The starting design was a nanobody that lay with its CDR3 loop along a strand of its target, an anti-sigma factor antagonist from Streptomyces. All structures and binding effects described here were computed, and none was measured.

Target sequence: MHDTLHVAVQPTGPGRCRVTVAGDLDVVSAPDVRDTLRSALADHRSVVVDCGGLTFCDCTGLSALLAAARTAKASGRDLRLCAVPHPLARLLRLTHAGSAFTIDQPNER

Starting nanobody: QLQLVESGGGLVQAGGSMRLSCAASRNIINYAVGWHRQAPGKQRELVAKISSRGTYYADSVKGRFTISRDNTKNTVYLQMNSLKVEDTAVYYCAAATLRGRIEYWGQGTQVTVSS

Backbone model:
Amino acid sequence: MHDTLHVAVQPTGPGRCRVTVAGDLDVVSAPDVRDTLRSALADHRSVVVDCGGLTFCDCTGLSALLAAARTAKASGRDLRLCAVPHPLARLLRLTHAGSAFTIDQPNER
Amino acid sequence: QLQLVESGGGLVQAGGSMRLSCAASRNIINYAVGWHRQAPGKQRELVAKISSRGTYYADSVKGRFTISRDNTKNTVYLQMNSLKVEDTAVYYCAAATLRGRIEYWGQGTQVTVSS
Repeated sequence: MHDTLHVAVQPTGPGRCRVTVAGDLDVVSAPDVRDTLRSALADHRSVVVDCGGLTFCDCTGLSALLAAARTAKASGRDLRLCAVPHPLARLLRLTHAGSAFTIDQPNER
Repeated sequence: QLQLVESGGGLVQAGGSMRLSCAASRNIINYAVGWHRQAPGKQRELVAKISSRGTYYADSVKGRFTISRDNTKNTVYLQMNSLKVEDTAVYYCAAATLRGRIEYWGQGTQVTVSS
């Protein structure tokens, strides 16, 4: 399989779900992530994106996450990131995009 | 967005039987649907799977568990017979798209087998 990204969607309680993203978030995989997050936000008031399995993220990948943050804000839904790994944390710092997200603490893994 | 809801779990004595149901919010004919379980302190493991290519069973459940699908009800069942204490776990239904990139999971249902 040439796809290097995996996405899992799991409800975690009433109106809540967790979306786990693992692998490379880039131009190839960003559309699936964008669509999945849009759908999760339509079905749940609170969505947590578990980023701990991300091995790579570029600006196209970040754009998909930013689109989800805009959707959440526009619809009054809660979107959070957790387990943000170094590649994504660095990208957020360099682009000054970190303020667009609520990031859960602690990120121990 | 495919939603999955498990039901049918509970407490059962060893040697007993139980049927789990996984109800899907839409047609699942083109999905691979599986039951996974996670016992306390253990990693989640695939127990049984059904798709257009057939069925799969973990060695630990072969001959005791049967997975089946009712496409008219968008439901997958796991019939569990001859239950053992080591079958105690939270059972999760999961459905994967054609290429397996996107998985949808249920919240899980507890199965407790008492001796």

Residues are numbered sequentially along each chain, not by an antibody scheme. Backbone hydrogen bonds joined binder R101 to target V7, binder E103 to target V7 and V9, and binder W105 to target V9. The R101 side chain formed salt bridges with target D3 and D32. The framework also reached target Q10 and P11 on the strand, and S39 and D43 on a helix.

## Candidate 1

Mutating R to Y at position 99 and Y to W at position 104 made predicted binding much weaker. Binder R99 had lacked a steady partner, while Y104 had rested against target V9. The larger tryptophan may have fitted poorly there, but no reliable pose emerged to show this.

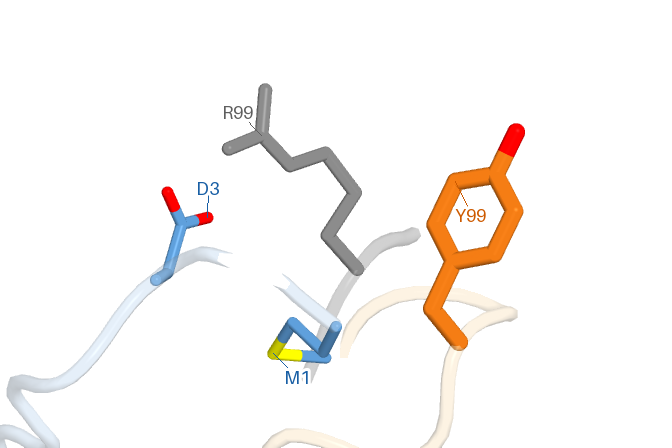
R to Y at position 99, overlaid on the earlier pose, with the old side chain gray, the new one orange and target M1 and D3 blue. Throughout, dashed lines are the polar contacts of just the one model drawn; the description keeps to bonds found in a majority of the models.

## Candidate 2

R to I at position 99 with R to Y at position 101 gave a large predicted loss. Tyrosine could not reproduce the salt bridges to target D3 and D32, though without a dependable pose the cause remained uncertain.

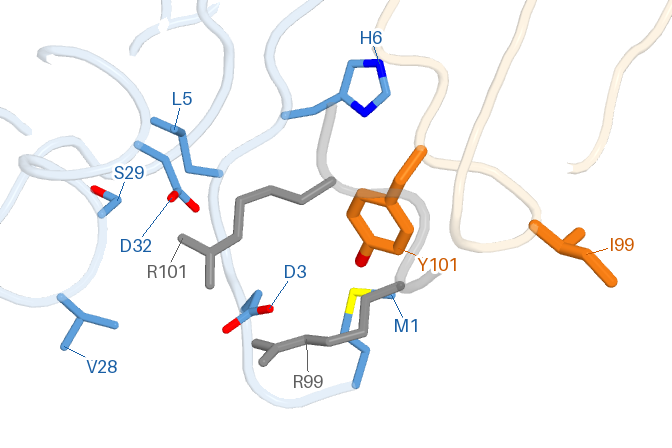
R to I at position 99 and R to Y at position 101, overlaid on the earlier pose near target D3, L5 and D32.

## Candidate 3

The pairing of G to Q at position 100 and E to L at position 103 was computed to be strongly unfavorable, leaving no credible pose. Binder G100 had only grazed target H6, whereas E103 had hydrogen-bonded to that histidine. A leucine side chain cannot hydrogen-bond, which may explain part of the loss.

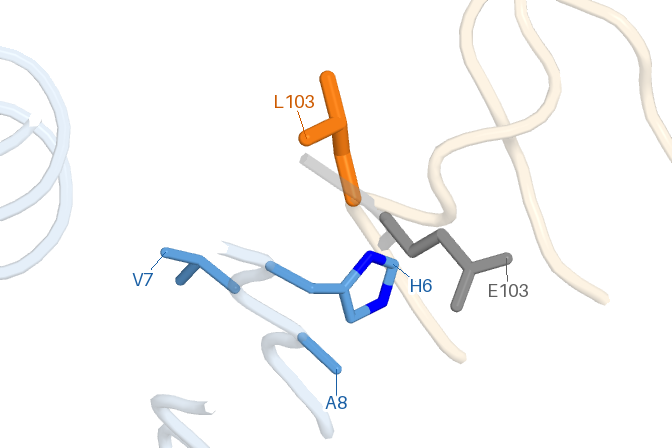
E to L at position 103, overlaid on the earlier pose beside target H6, V7 and A8.

## Candidate 4

With G to Y at position 100, R to K at position 101 and E to I at position 103, predicted binding was far weaker. Lysine preserved the charge that had faced target D3 and D32, but isoleucine offered no polar group to target H6. The nanobody could not be placed reliably.

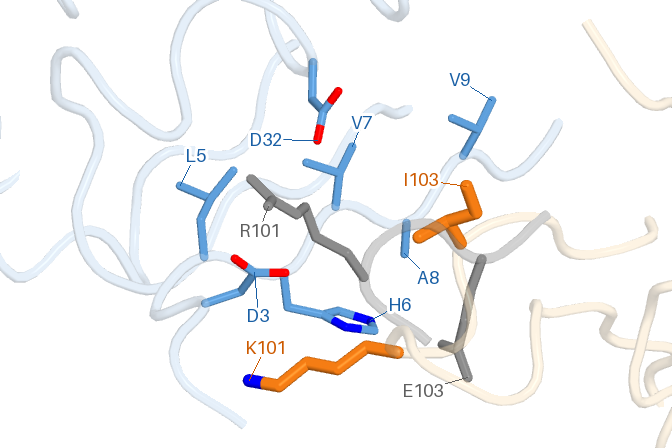
R to K at position 101 and E to I at position 103, overlaid on the earlier pose near target D3, H6 and D32.

## Candidate 5

G to N at position 100, R to K at position 101 and E to L at position 103 produced a large predicted loss and no settled pose. A smaller replacement for glycine thus brought no rescue. Losing glycine's flexibility or the glutamate beside target H6 could have mattered.

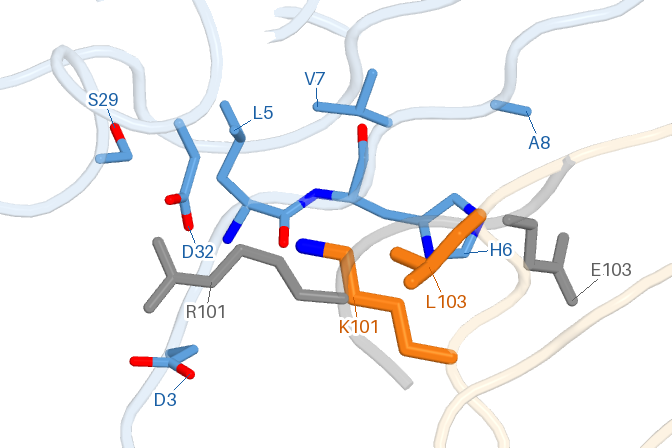
R to K at position 101 and E to L at position 103, overlaid on the earlier pose near target D3, H6 and D32.

## Candidate 6

Combining I to W at position 102 with E to M at position 103 was computed to be highly unfavorable. Binder I102 had lain against target D32, where tryptophan may have been too bulky, and methionine lacked the carboxylate that had faced target H6. No trustworthy pose was available to test either idea.

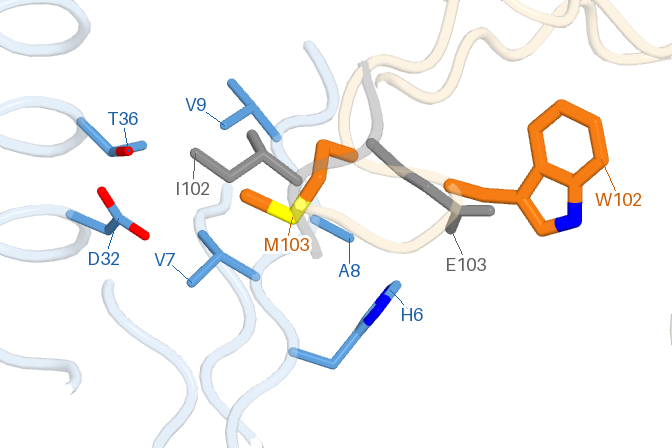
I to W at position 102 and E to M at position 103, overlaid on the earlier pose near target H6, D32 and T36.

## Candidate 7

After R to Q at position 99, R to G at position 101 and E to Q at position 103, predicted binding was much weaker and the pose uncertain. Glutamine could in principle still hydrogen-bond to target H6, but three charges were gone, and glycine may have loosened the pairing with target V7. The starting design remained the running best.

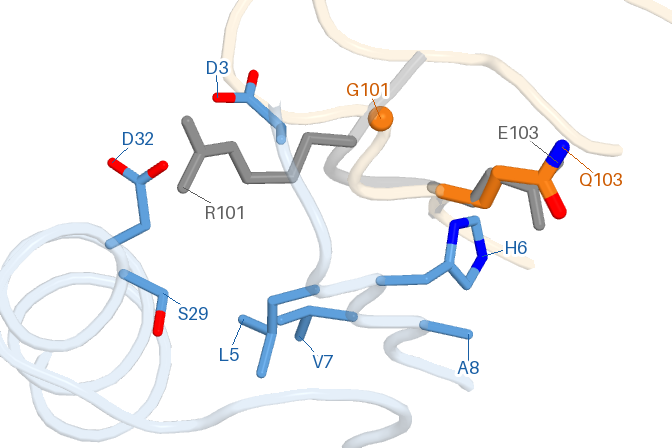
R to G at position 101 and E to Q at position 103, overlaid on the earlier pose near target H6, V7 and D32.

## Candidate 8

A to L at position 96 and R to I at position 101 made predicted binding stronger, and both were carried forward in the new running best. Binder L96 only brushed target H6, where alanine had made no steady contact. Binder I101 gave up both salt bridges but kept the backbone bond to target V7 and packed against target L5. Meanwhile binder R99 took up a salt bridge with target D32, and binder I102 lost its packing there.

Isoleucine is hydrophobic and favors extended strands, so it plausibly suited this site while another arginine served the nearby acid. Neither mutation was tested alone, however.

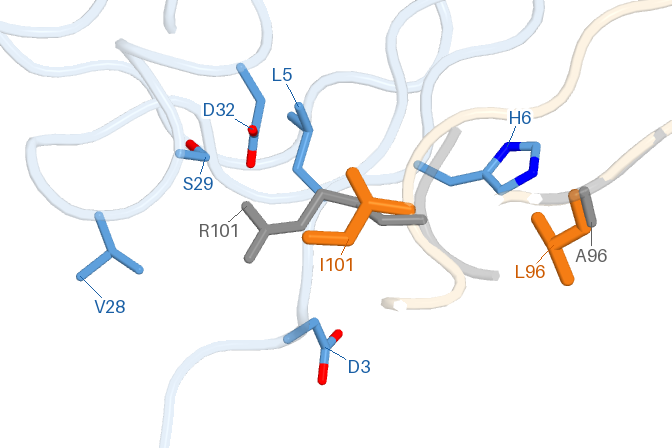
A to L at position 96 and R to I at position 101, with target D3, L5, H6 and D32.

## Candidate 9

R to Y at position 99, I to T at position 102 and Y to F at position 104 brought a predicted loss against the running best. Binder T102 packed against target V7 and hydrogen-bonded to target T36, both of which isoleucine had merely skimmed. Binder F104 still met target V9, and binder I101 gained contact with target V7 and D32.

However, binder Y99 lost the salt bridge to target D32, and binder E103 lost its hydrogen bond to target H6. Binder Q1 traded a hydrogen bond with target A40 for one with D43. The losses apparently outweighed the new contacts.

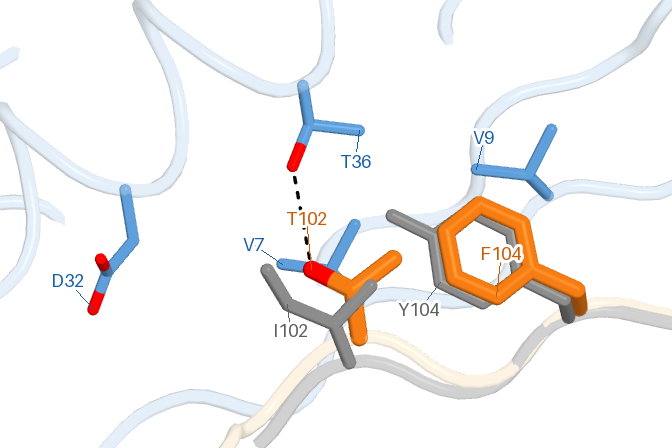
I to T at position 102 and Y to F at position 104, with target V7, V9, D32 and T36.

## Candidate 10

Introducing R to D at position 99, G to H at position 100 and I to L at position 102 weakened predicted binding greatly. The latter two positions had touched the target only lightly, but binder R99 had paired with target D32, which an aspartate would be expected to repel. No convincing pose was found.

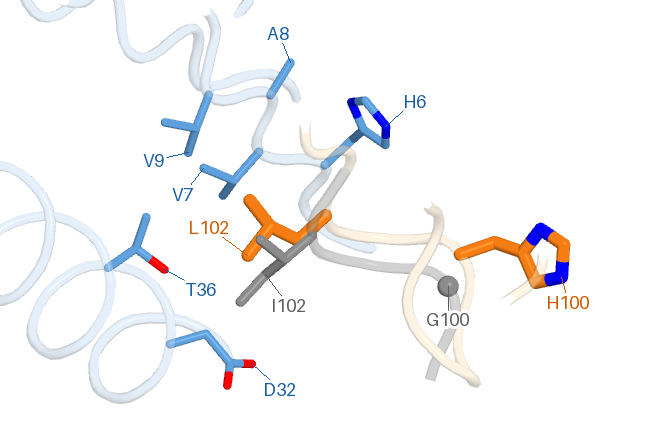
G to H at position 100 and I to L at position 102, overlaid on the earlier pose near target H6, V7 and D32.

## Candidate 11

Together, L to I at position 96, R to K at position 99 and Y to F at position 104 were computed to be unfavorable. Binder I96 still grazed target H6, and binder F104 still leaned on target V9. Lysine, despite its charge, did not keep the salt bridge to target D32, perhaps because it lacks arginine's reach. Binder Q1 also lost its bond to the backbone of target A40.

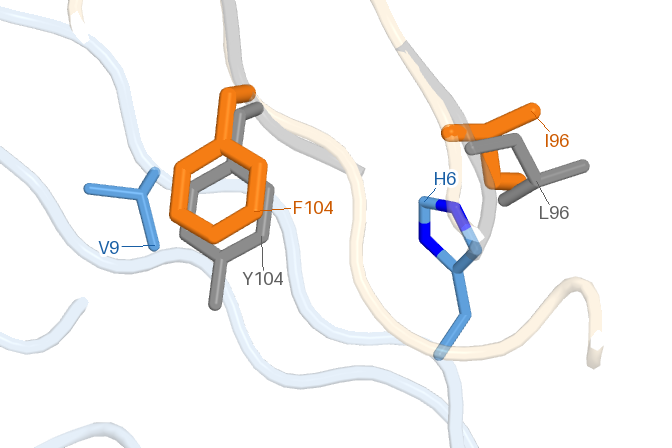
L to I at position 96 and Y to F at position 104, with target H6 and V9.

## Candidate 12

R to Y at position 99 and E to G at position 103 caused a large predicted loss, with no reliable pose. The side chains that had bonded to target D32 and H6 were both removed, and glycine may also have destabilized the strand pairing.

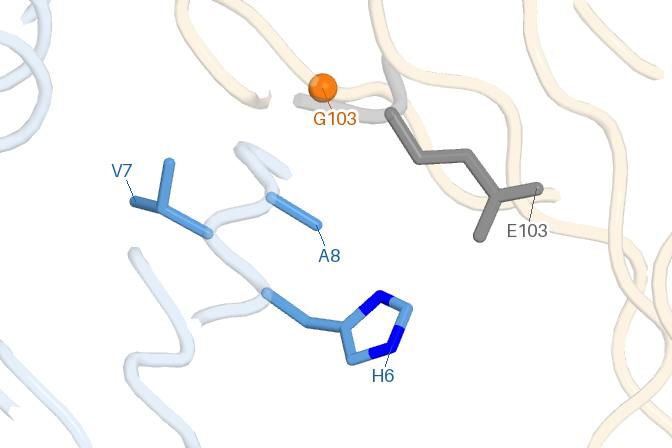
E to G at position 103, with target H6, V7 and A8.

## Candidate 13

With R to Y at position 99, I to V at position 102 and E to P at position 103, predicted binding was far weaker and the placement unclear. Binder E103 had paired through its backbone with target V7 and V9. Proline lacks an amide hydrogen, so it probably disrupted that pairing, while tyrosine removed the charge facing target D32.

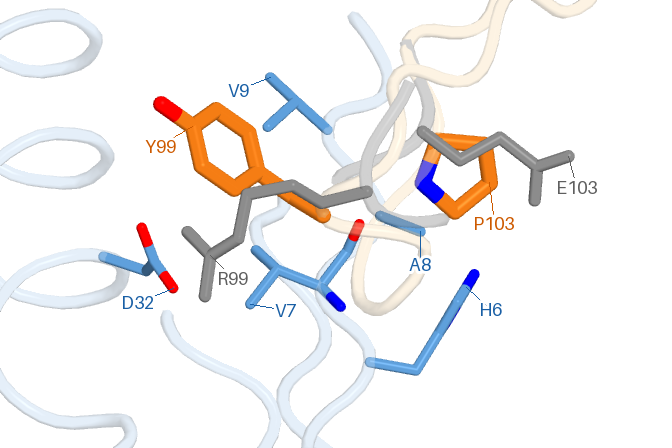
R to Y at position 99 and E to P at position 103, overlaid on the earlier pose near target V7, V9 and D32.

## Candidate 14

R to H at position 99, I to Y at position 102 and E to I at position 103 were computed to be very unfavorable. Histidine, short and mostly neutral, was probably a poor partner for target D32, and tyrosine may have crowded target T36. The glutamate facing target H6 was also gone, and no firm pose separated these explanations.

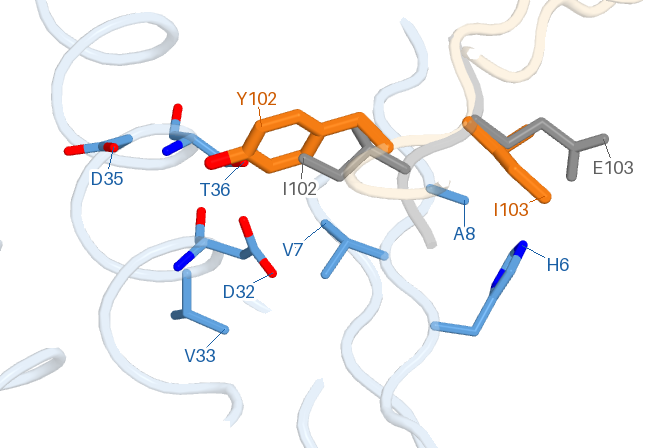
I to Y at position 102 and E to I at position 103, overlaid on the earlier pose near target H6, D32 and T36.

## Candidate 15

S to G at position 52, T to D at position 97 and L to R at position 98 gave a large predicted gain, and all three joined the running best. None of these positions, the first in CDR2 and the others in CDR3, touched the target steadily before or after. The only new contact was binder I102 against target V7, which hardly explained so large a change. An indirect effect on loop shape was possible.

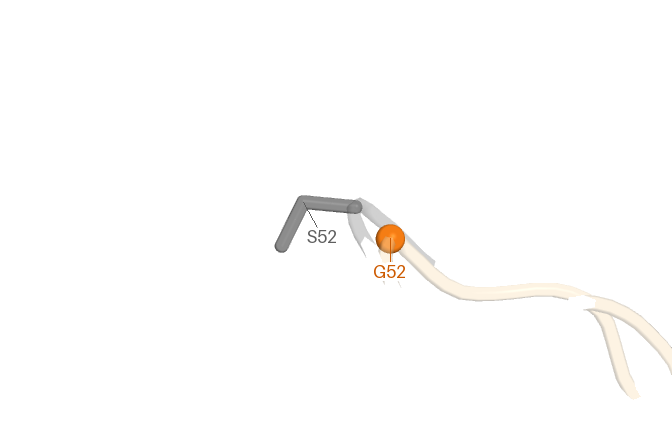
S to G at position 52, with no target residue close enough to be drawn.

## Candidate 16

Mutating L to H at position 96, I to T at position 101 and E to M at position 103 led to a large predicted loss and no dependable pose. Threonine offered less hydrophobic surface to target L5, and both other mutations altered side chains beside target H6. Any of them could have contributed.

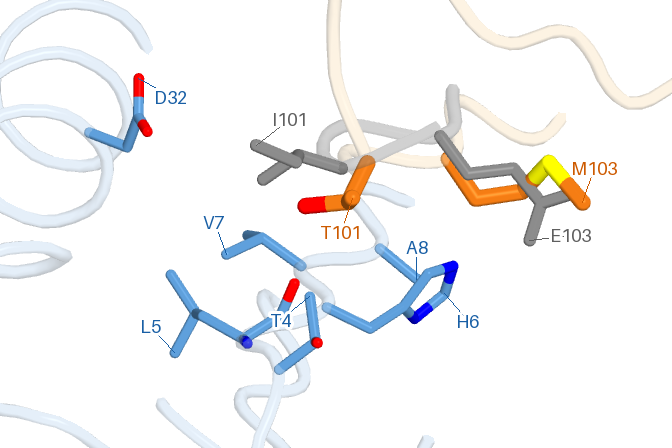
I to T at position 101 and E to M at position 103, overlaid on the earlier pose near target L5, H6 and V7.

## The final design

Candidate 15 was the overall best, with much stronger predicted binding than the start. It carried G52, D97 and R98 along with L96 and I101 from candidate 8.

Final nanobody: QLQLVESGGGLVQAGGSMRLSCAASRNIINYAVGWHRQAPGKQRELVAKISGRGTYYADSVKGRFTISRDNTKNTVYLQMNSLKVEDTAVYYCAALDRRGIIEYWGQGTQVTVSS

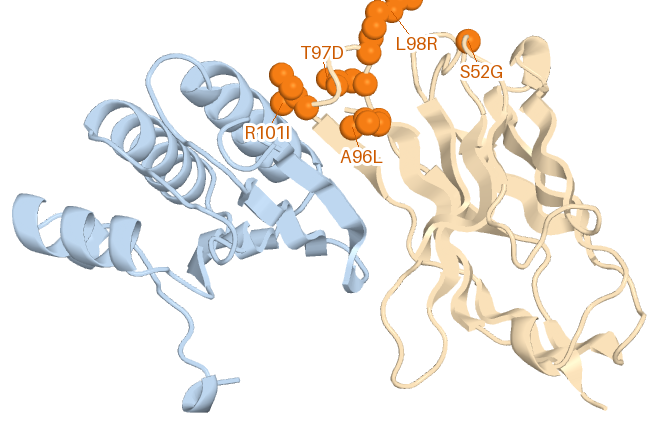
The whole final complex, with the target pale blue, the binder pale orange and side chains that differ from the start as orange spheres.

The predictions favored a binder whose backbone at positions 101, 103 and 105 paired with target V7 and V9, supported by framework contacts with target Q10, P11, S39 and A40. The favored side chains were arginine at 99 for target D32, hydrophobic isoleucines at 101 and 102 for target L5 and V7, glutamate at 103 for target H6, and tyrosine at 104 for target V9. Binder G52, D97 and R98 were favored as a group, without steady contact.

The predictions argued against replacing binder E103 or G100, since every candidate that did so lost its reliable pose. Changes to binder R99, I102 or Y104 also always accompanied weaker predicted binding, even when conservative. Because none of these mutations was tried alone, the cautions rest on combinations rather than on any single residue.